# Designing a nanobody against a Roadblock/LAMTOR2 domain

The target is a Roadblock/LAMTOR2 domain-containing protein from Burkholderiales.

Target sequence: MDELMQRLIDECRMQDAVAMATLDNGMHVFAYPLPDQRTLLALGVGPDAALTAVELLERRAADLRDAADWLPSMFNDGSLYLLRRLKAEEEEGGEALAMQLELAMELLN

Starting nanobody, numbered sequentially: EVQLVESGGGVVQPGRSLRLSCAASGFTISDYRMHWVRQAPGKGLEWIGNIPDEEIIVYNPSLKSLVTISRDDSTNTLYLQMNSLRAEDTAIYYCARSPNKNSRGGFAYWGKGTLVTVSS

Nothing here is measured in a lab: the structures and the effect of each change are computer predictions.

## CDR2 along the target's helix and strand

Candidate 1 makes four changes to the binder: Pro52→Leu, Asp53→Asn, Val58→Ile and Tyr59→Arg. Predicted binding is severely impaired relative to the parent, the best design so far. In the parent, Pro52 rests against target Glu11, Asp53 forms a salt bridge with target Arg7, and Val58 touches target Gln15, Ala17 and Ala19. Tyr59 makes a backbone hydrogen bond with target Val18 and lies against target Met20. The candidate cannot be placed reliably on the target, and no one change can be blamed.

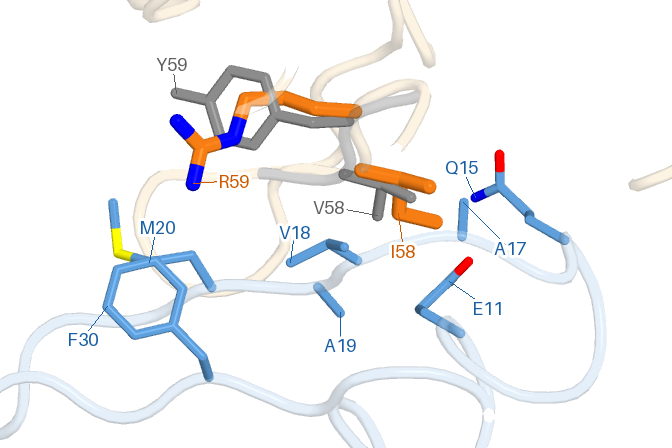
Val58→Ile and Tyr59→Arg are laid onto the parent's pose near target Gln15, Val18 and Met20, with old side chains gray, new ones orange and target residues blue. Only one of the repeated predictions is pictured each time, with dashes for its possible hydrogen bonds; the text goes by what most predictions agree on, which may be fewer bonds.

Candidate 2 carries Pro52→Phe, and its predicted affinity decreases. The contact with target Glu11 gives way to an uncertain pose. Proline is compact and restrains the backbone, so a large ring may crowd the site or alter the loop.

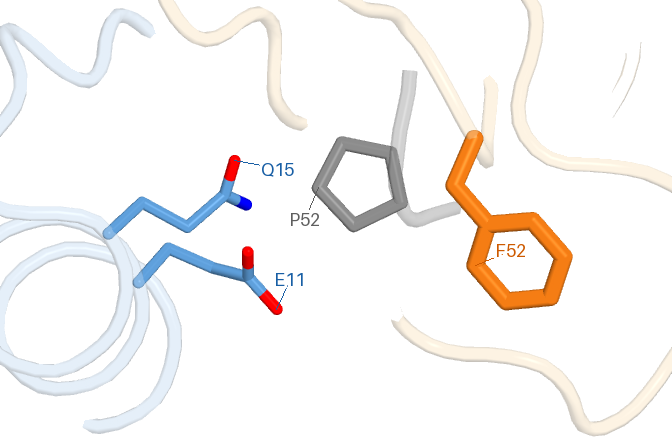
Pro52→Phe is shown with target Glu11 and Gln15.

Candidate 3 is Ile57→Trp, and the prediction is that it binds worse. The backbone hydrogen bond to target Met20 survives, and tryptophan adds packing against that residue. An extra contact is evidently no guarantee of a gain, and the contacts do not explain the loss.

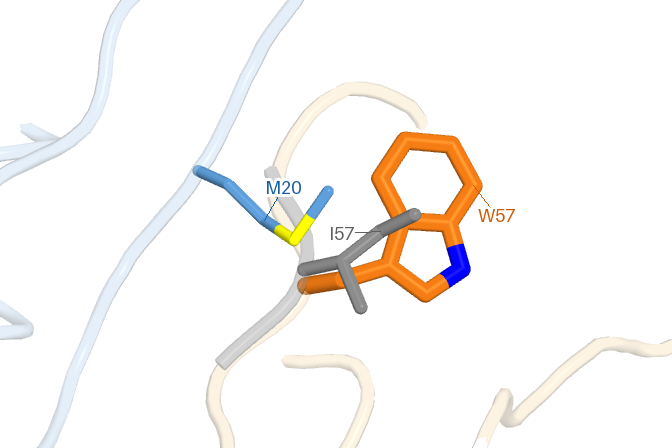
Ile57→Trp is shown with target Met20.

Candidate 4 has Asp53→Gln, and its computed affinity falls far below the parent's. No dependable pose emerges. Glutamine is longer than aspartate and uncharged, so losing the salt bridge to target Arg7 is a likely cause.

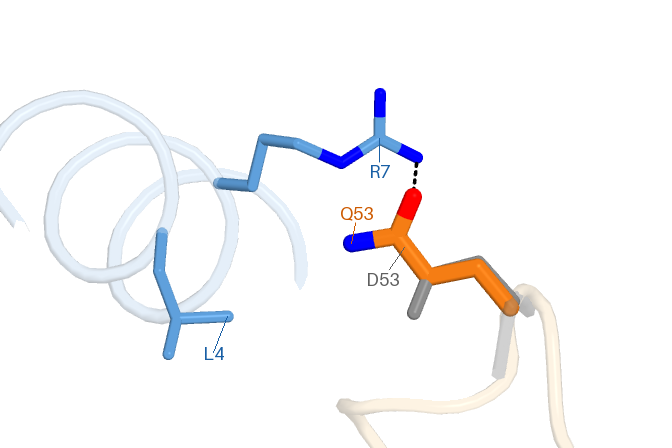
Asp53→Gln is shown with target Leu4 and Arg7.

Given Arg33→Asn, Asp53→Gly, Ile57→Phe and Tyr59→Trp, candidate 5 is expected to bind far worse. It removes the charges that pair Arg33 with target Glu11 and Asp53 with target Arg7. It also enlarges both residues whose backbones bond to the target strand, at Met20 and Val18. Its placement is unresolved, and these effects cannot be separated.

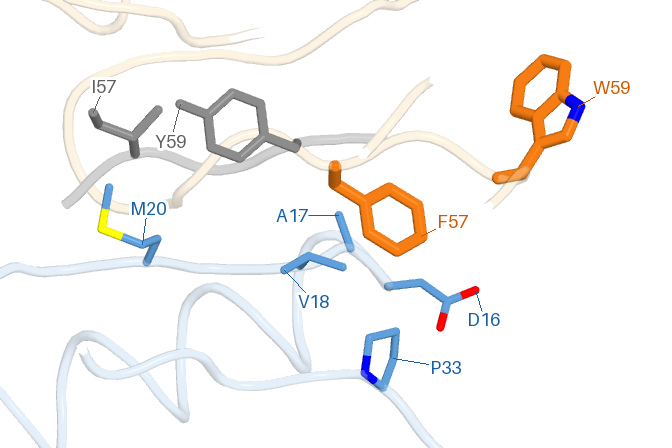
Tyr59→Trp and Ile57→Phe are laid onto the parent's pose near target Val18, Met20 and Pro33.

Under Ile57→Thr, candidate 6, predicted binding is improved, and this design becomes the parent. The backbone hydrogen bond to target Met20 is unchanged. Threonine keeps the β-branched shape that suits a strand while being smaller and more polar, which may fit a position where isoleucine finds no packing against the target.

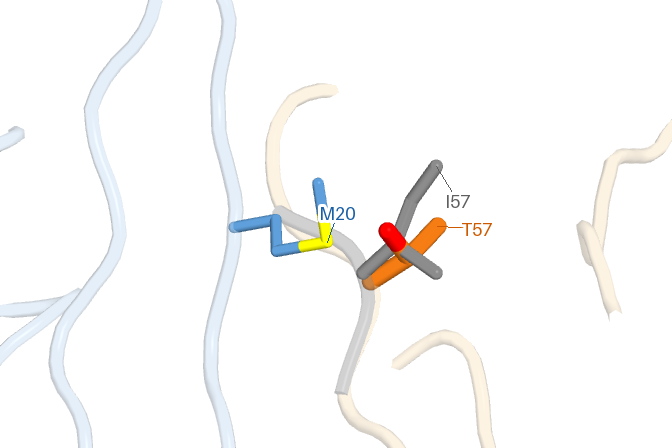
Ile57→Thr is shown with target Met20.

Candidate 7 carries Ile56→Trp, and its predicted affinity drops sharply. Isoleucine nestles against Leu4, Arg7 and Leu8 on the target helix, whereas the tryptophan variant has no trustworthy pose. The broad indole ring is probably too large for this space.

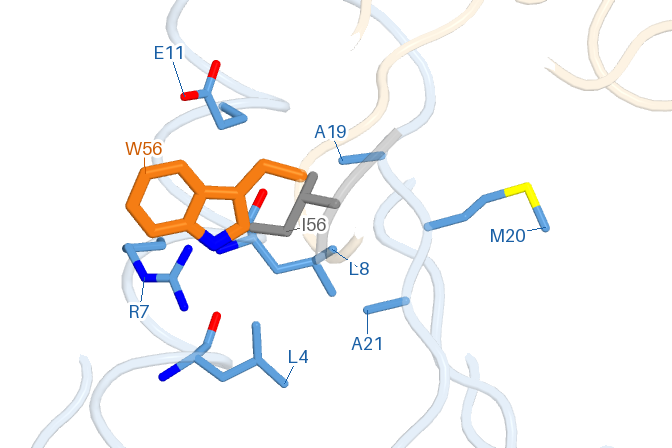
Ile56→Trp is laid onto the parent's pose near target Leu4, Arg7, Leu8 and Glu11.

Candidate 8 isolates Val58→Ile, and the prediction is much weaker binding. Valine fits against target Gln15, Ala17 and Ala19, but with one more carbon the binder's placement becomes uncertain. This suggests a site with very little spare room.

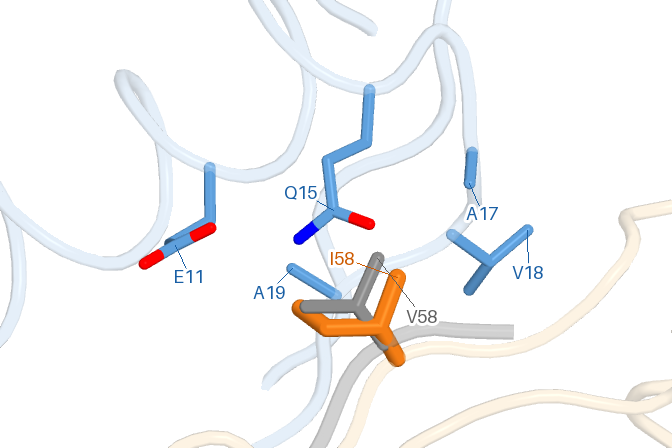
Val58→Ile is shown with target Gln15, Ala17 and Ala19.

## CDR3 and the two ends of the target helix

Candidate 9 combines Glu55→Leu, Arg104→Tyr, Gly105→Phe and Phe107→Leu. Its computed affinity improves over the parent's, and all four changes are carried forward. Leu55 keeps the contact with target Leu4 but gives up a salt bridge to target Arg7. Where Arg104 touches only target Met14, Tyr104 covers target Glu11, Met14 and Gln15. Phe105 also meets target Met14 and Gln15, where glycine has no lasting contact. Position 107 makes no consistent contact in either form, and framework Trp47 loses one with target Gln15.

Aromatic rings are good partners for methionine and for the carbon stems of polar side chains, so wider coverage of the helix is a plausible explanation. No single change can take the credit.

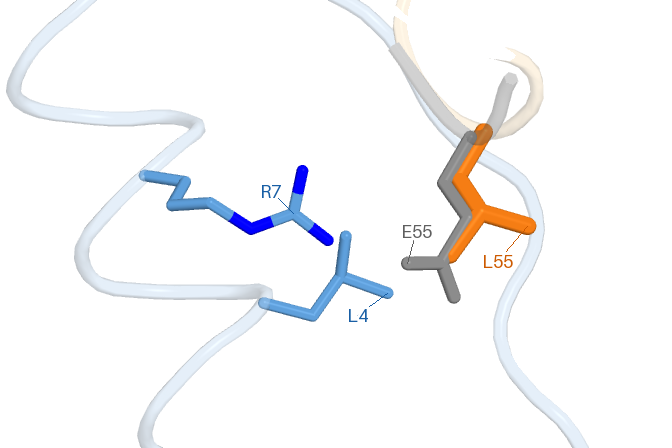
Glu55→Leu is shown with target Leu4 and Arg7.

Given Leu55→Asn, Ile56→Tyr, Tyr59→Phe and Tyr104→Glu, candidate 10 is expected to bind far worse. It has no reliable pose, so the parent's contacts are our only guide. The changes put a polar group by target Leu4, a bulky ring by target Leu8 and a negative charge by target Glu11, and take a hydroxyl from the ring beside target Met20. Any of them could contribute.

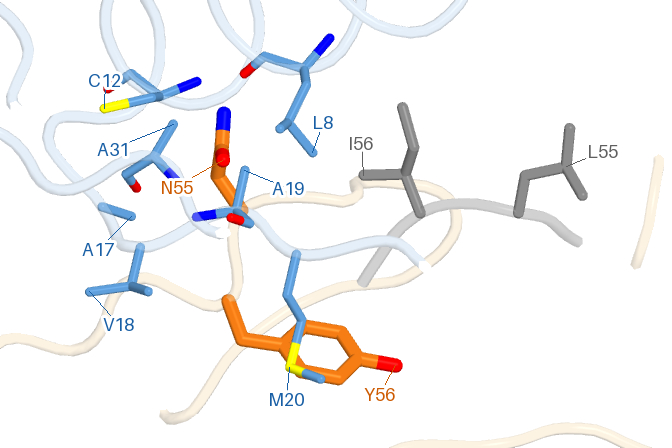
Ile56→Tyr and Leu55→Asn are laid onto the parent's pose, with target Leu8, Ala19 and Met20 among the residues drawn.

Under Asn102→Thr, candidate 11, predicted binding is preserved, and the parent stays. Neither side chain holds a contact with the target at this CDR3 position. Framework Lys64 loses touch with target Phe30 at no apparent cost.

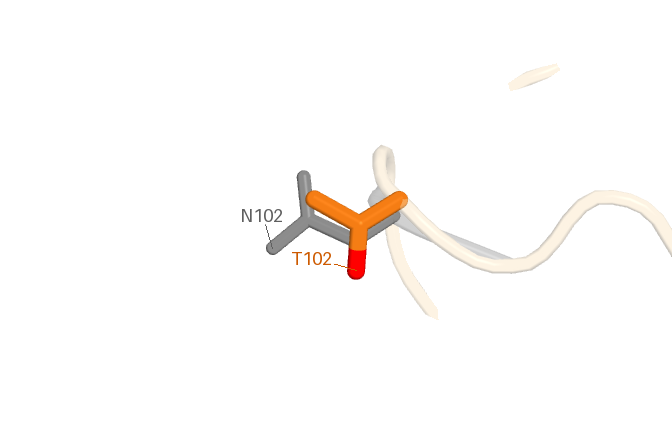
Asn102→Thr is shown, with no target residue close enough to draw.

Candidate 12 carries Ile56→Val, and its predicted affinity decreases steeply. The parent's isoleucine contacts target Leu4, Arg7, Leu8 and Glu11, while the valine variant cannot be positioned with confidence. Since both trimming this residue and enlarging it to tryptophan are costly, the site seems to need a close match in size and shape.

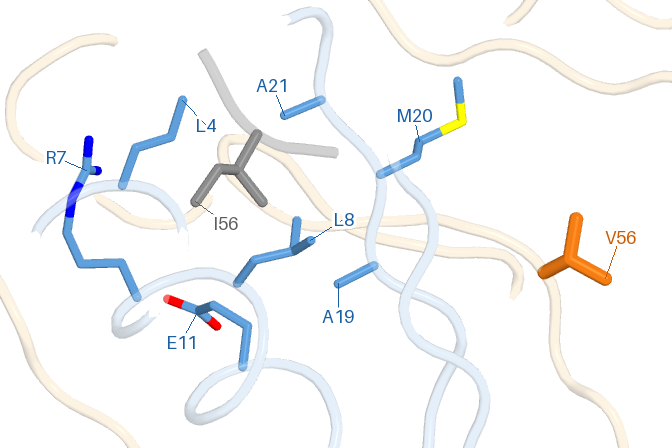
Ile56→Val is laid onto the parent's pose near target Leu4, Arg7, Leu8 and Glu11.

Candidate 13 brings Arg33→Ser, Asp53→Lys, Leu55→Tyr and Phe105→Trp, and the prediction is far poorer binding. Target Glu11 and Arg7 both lose their salt-bridge partners, and Lys53 may repel that arginine. The side chains facing target Leu4, Met14 and Gln15 also grow. No clear pose results, and although the charge changes are natural suspects, their share is unknown.

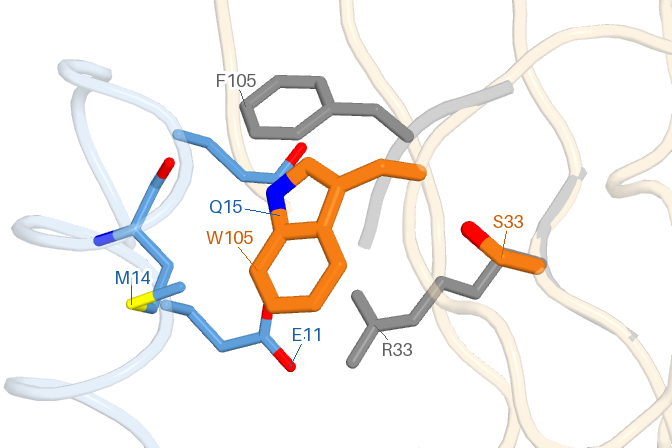
Phe105→Trp and Arg33→Ser are laid onto the parent's pose near target Glu11, Met14 and Gln15.

## The CDR2 loop and its flanks

Candidate 14 has Glu54→Ala, and its computed affinity is on par with the parent's, so the change is not kept. Neither residue engages the target, though framework Pro61 gains a contact with target Tyr32. Unlike the charge on neighbouring Asp53, this one appears dispensable.

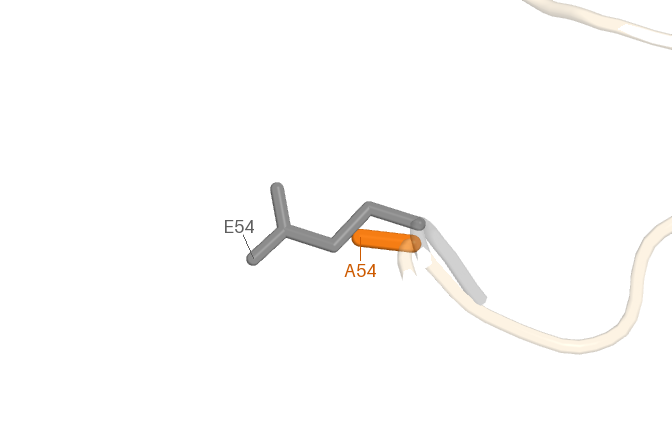
Glu54→Ala is shown, with no target residue close enough to draw.

Given Leu55→Val, candidate 15 is expected to bind about as well as the parent, which is retained. Valine still reaches target Leu4, and binder Pro61 again picks up target Tyr32. Position 55 thus tolerates the loss of a carbon that position 56 does not.

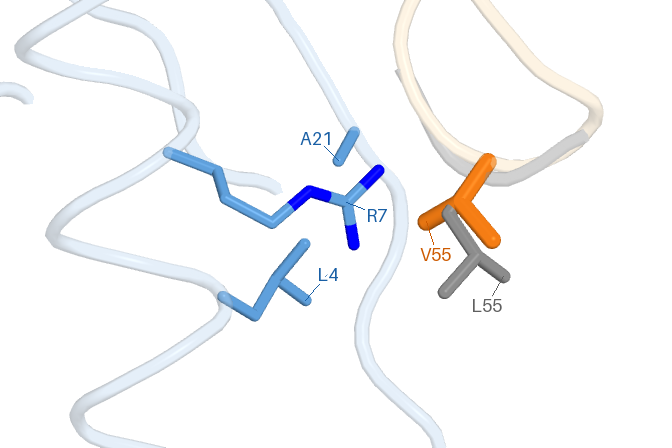
Leu55→Val is shown with target Leu4, Arg7 and Ala21.

Under Asn50→Thr, candidate 16, predicted binding is greatly impaired. Asparagine hydrogen-bonds to target Gln15, which threonine only grazes. Both side chains are polar, but the shorter one probably cannot reach far enough to make the bond.

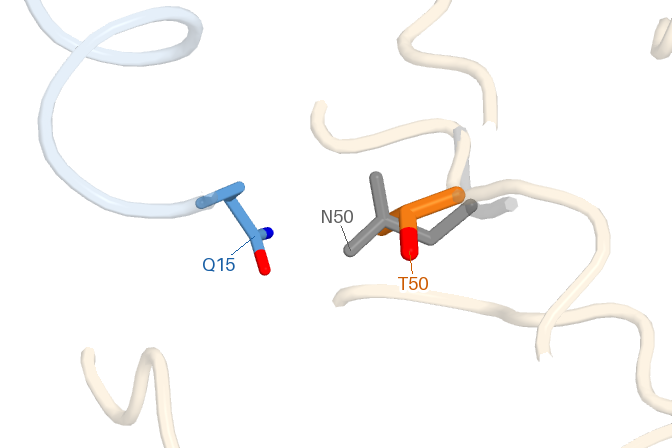
Asn50→Thr is shown with target Gln15.

Candidate 17 carries Thr57→Leu, and its predicted affinity decreases. Leucine keeps the backbone hydrogen bond to target Met20 and adds packing there, while binder Lys64 loses target Phe30. As with tryptophan, more hydrophobic contact accompanies a poorer result, suggesting that a small, β-branched residue suits this position.

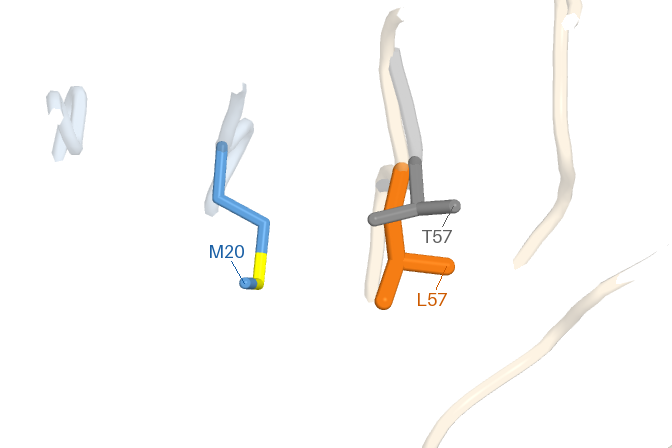
Thr57→Leu is shown with target Met20.

Candidate 18 is the reversion Leu55→Glu, and the prediction is about the same binding, so Leu55 stays. Glutamate touches target Leu4 and restores the salt bridge to target Arg7, perhaps adding little because binder Asp53 already pairs with it. This also suggests that candidate 9 owes its gain to its CDR3 changes as a group.

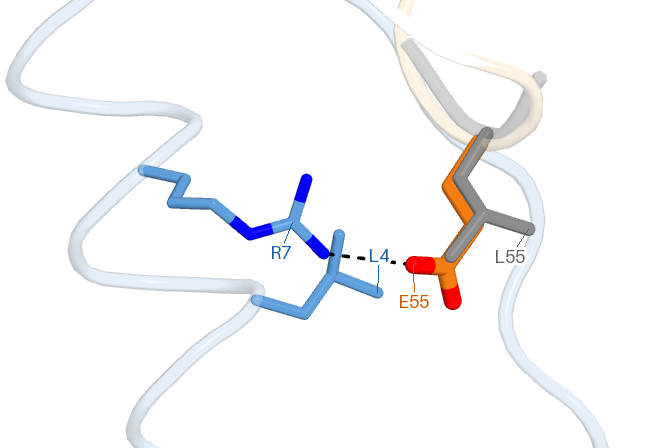
Leu55→Glu is shown with target Leu4 and Arg7.

## CDR1

Candidate 19 has Ile29→Phe, and its computed affinity improves over the parent's, so the change is kept. Neither side chain makes a sustained contact with the target. Elsewhere, binder Pro52 loses target Glu11, and binder Val58 loses target Gln15 and Ala17. These contacts do not explain the gain, though phenylalanine might reposition the loops through packing within the nanobody.

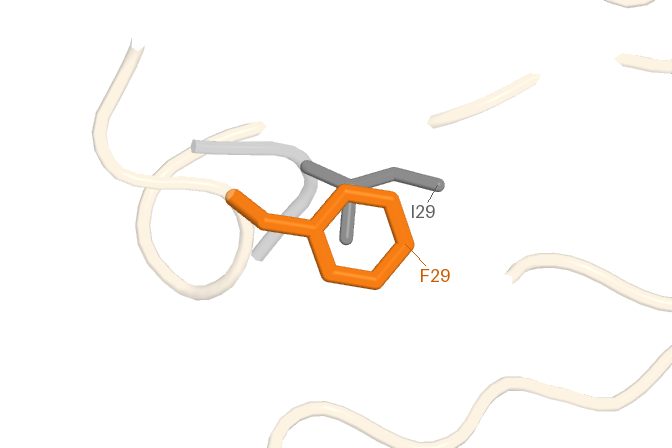
Ile29→Phe is shown, with no target residue close enough to draw.

## The whole interface

The best design overall is candidate 19, which carries Ile29→Phe, Glu55→Leu, Ile57→Thr, Arg104→Tyr, Gly105→Phe and Phe107→Leu. It is predicted to bind far better than the starting nanobody, with moderate confidence in the modelled interface.

Final sequence: EVQLVESGGGVVQPGRSLRLSCAASGFTFSDYRMHWVRQAPGKGLEWIGNIPDELITVYNPSLKSLVTISRDDSTNTLYLQMNSLRAEDTAIYYCARSPNKNSYFGLAYWGKGTLVTVSS

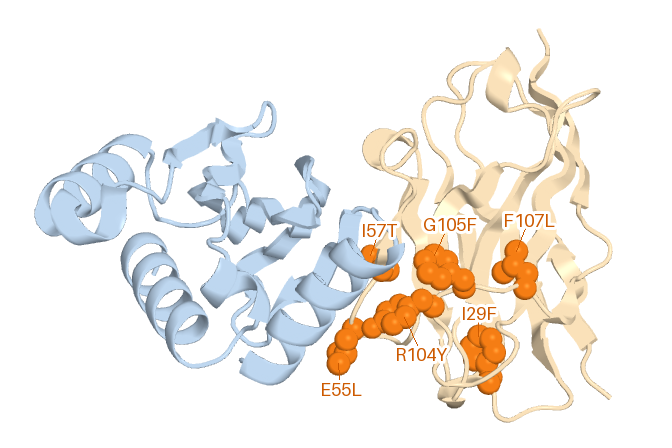
The whole final complex is shown with the target pale blue, the binder pale orange and the side chains that differ from the start as orange spheres.

Along the target helix, the predictions favor an acidic Asp53 opposite target Arg7, the amide of Asn50 within reach of target Gln15, and a closely fitting Ile56 against target Leu4, Arg7, Leu8 and Glu11. They also favor a compact Val58, which in the final design rests on target Glu11. Binder Arg33 pairs with that same glutamate, although it is never changed alone. Aromatic residues at binder positions 104 and 105 cover target Met14 and Gln15, and are supported as a group with Leu107.

Along the target strand, binder positions 57 and 59 make backbone hydrogen bonds to target Met20 and Val18. Small, polar threonine is the best residue tried at 57, while Tyr59 is retained without a separate test. Away from the contact surface, the predictions favor Phe29.

The changes to avoid, on these predictions, are neutralizing Asp53, shortening Asn50, resizing Ile56, enlarging Val58, and placing phenylalanine at 52 or a large hydrophobic residue at 57. Binder positions 54, 55 and 102 tolerate the single changes tried and appear to offer the most freedom.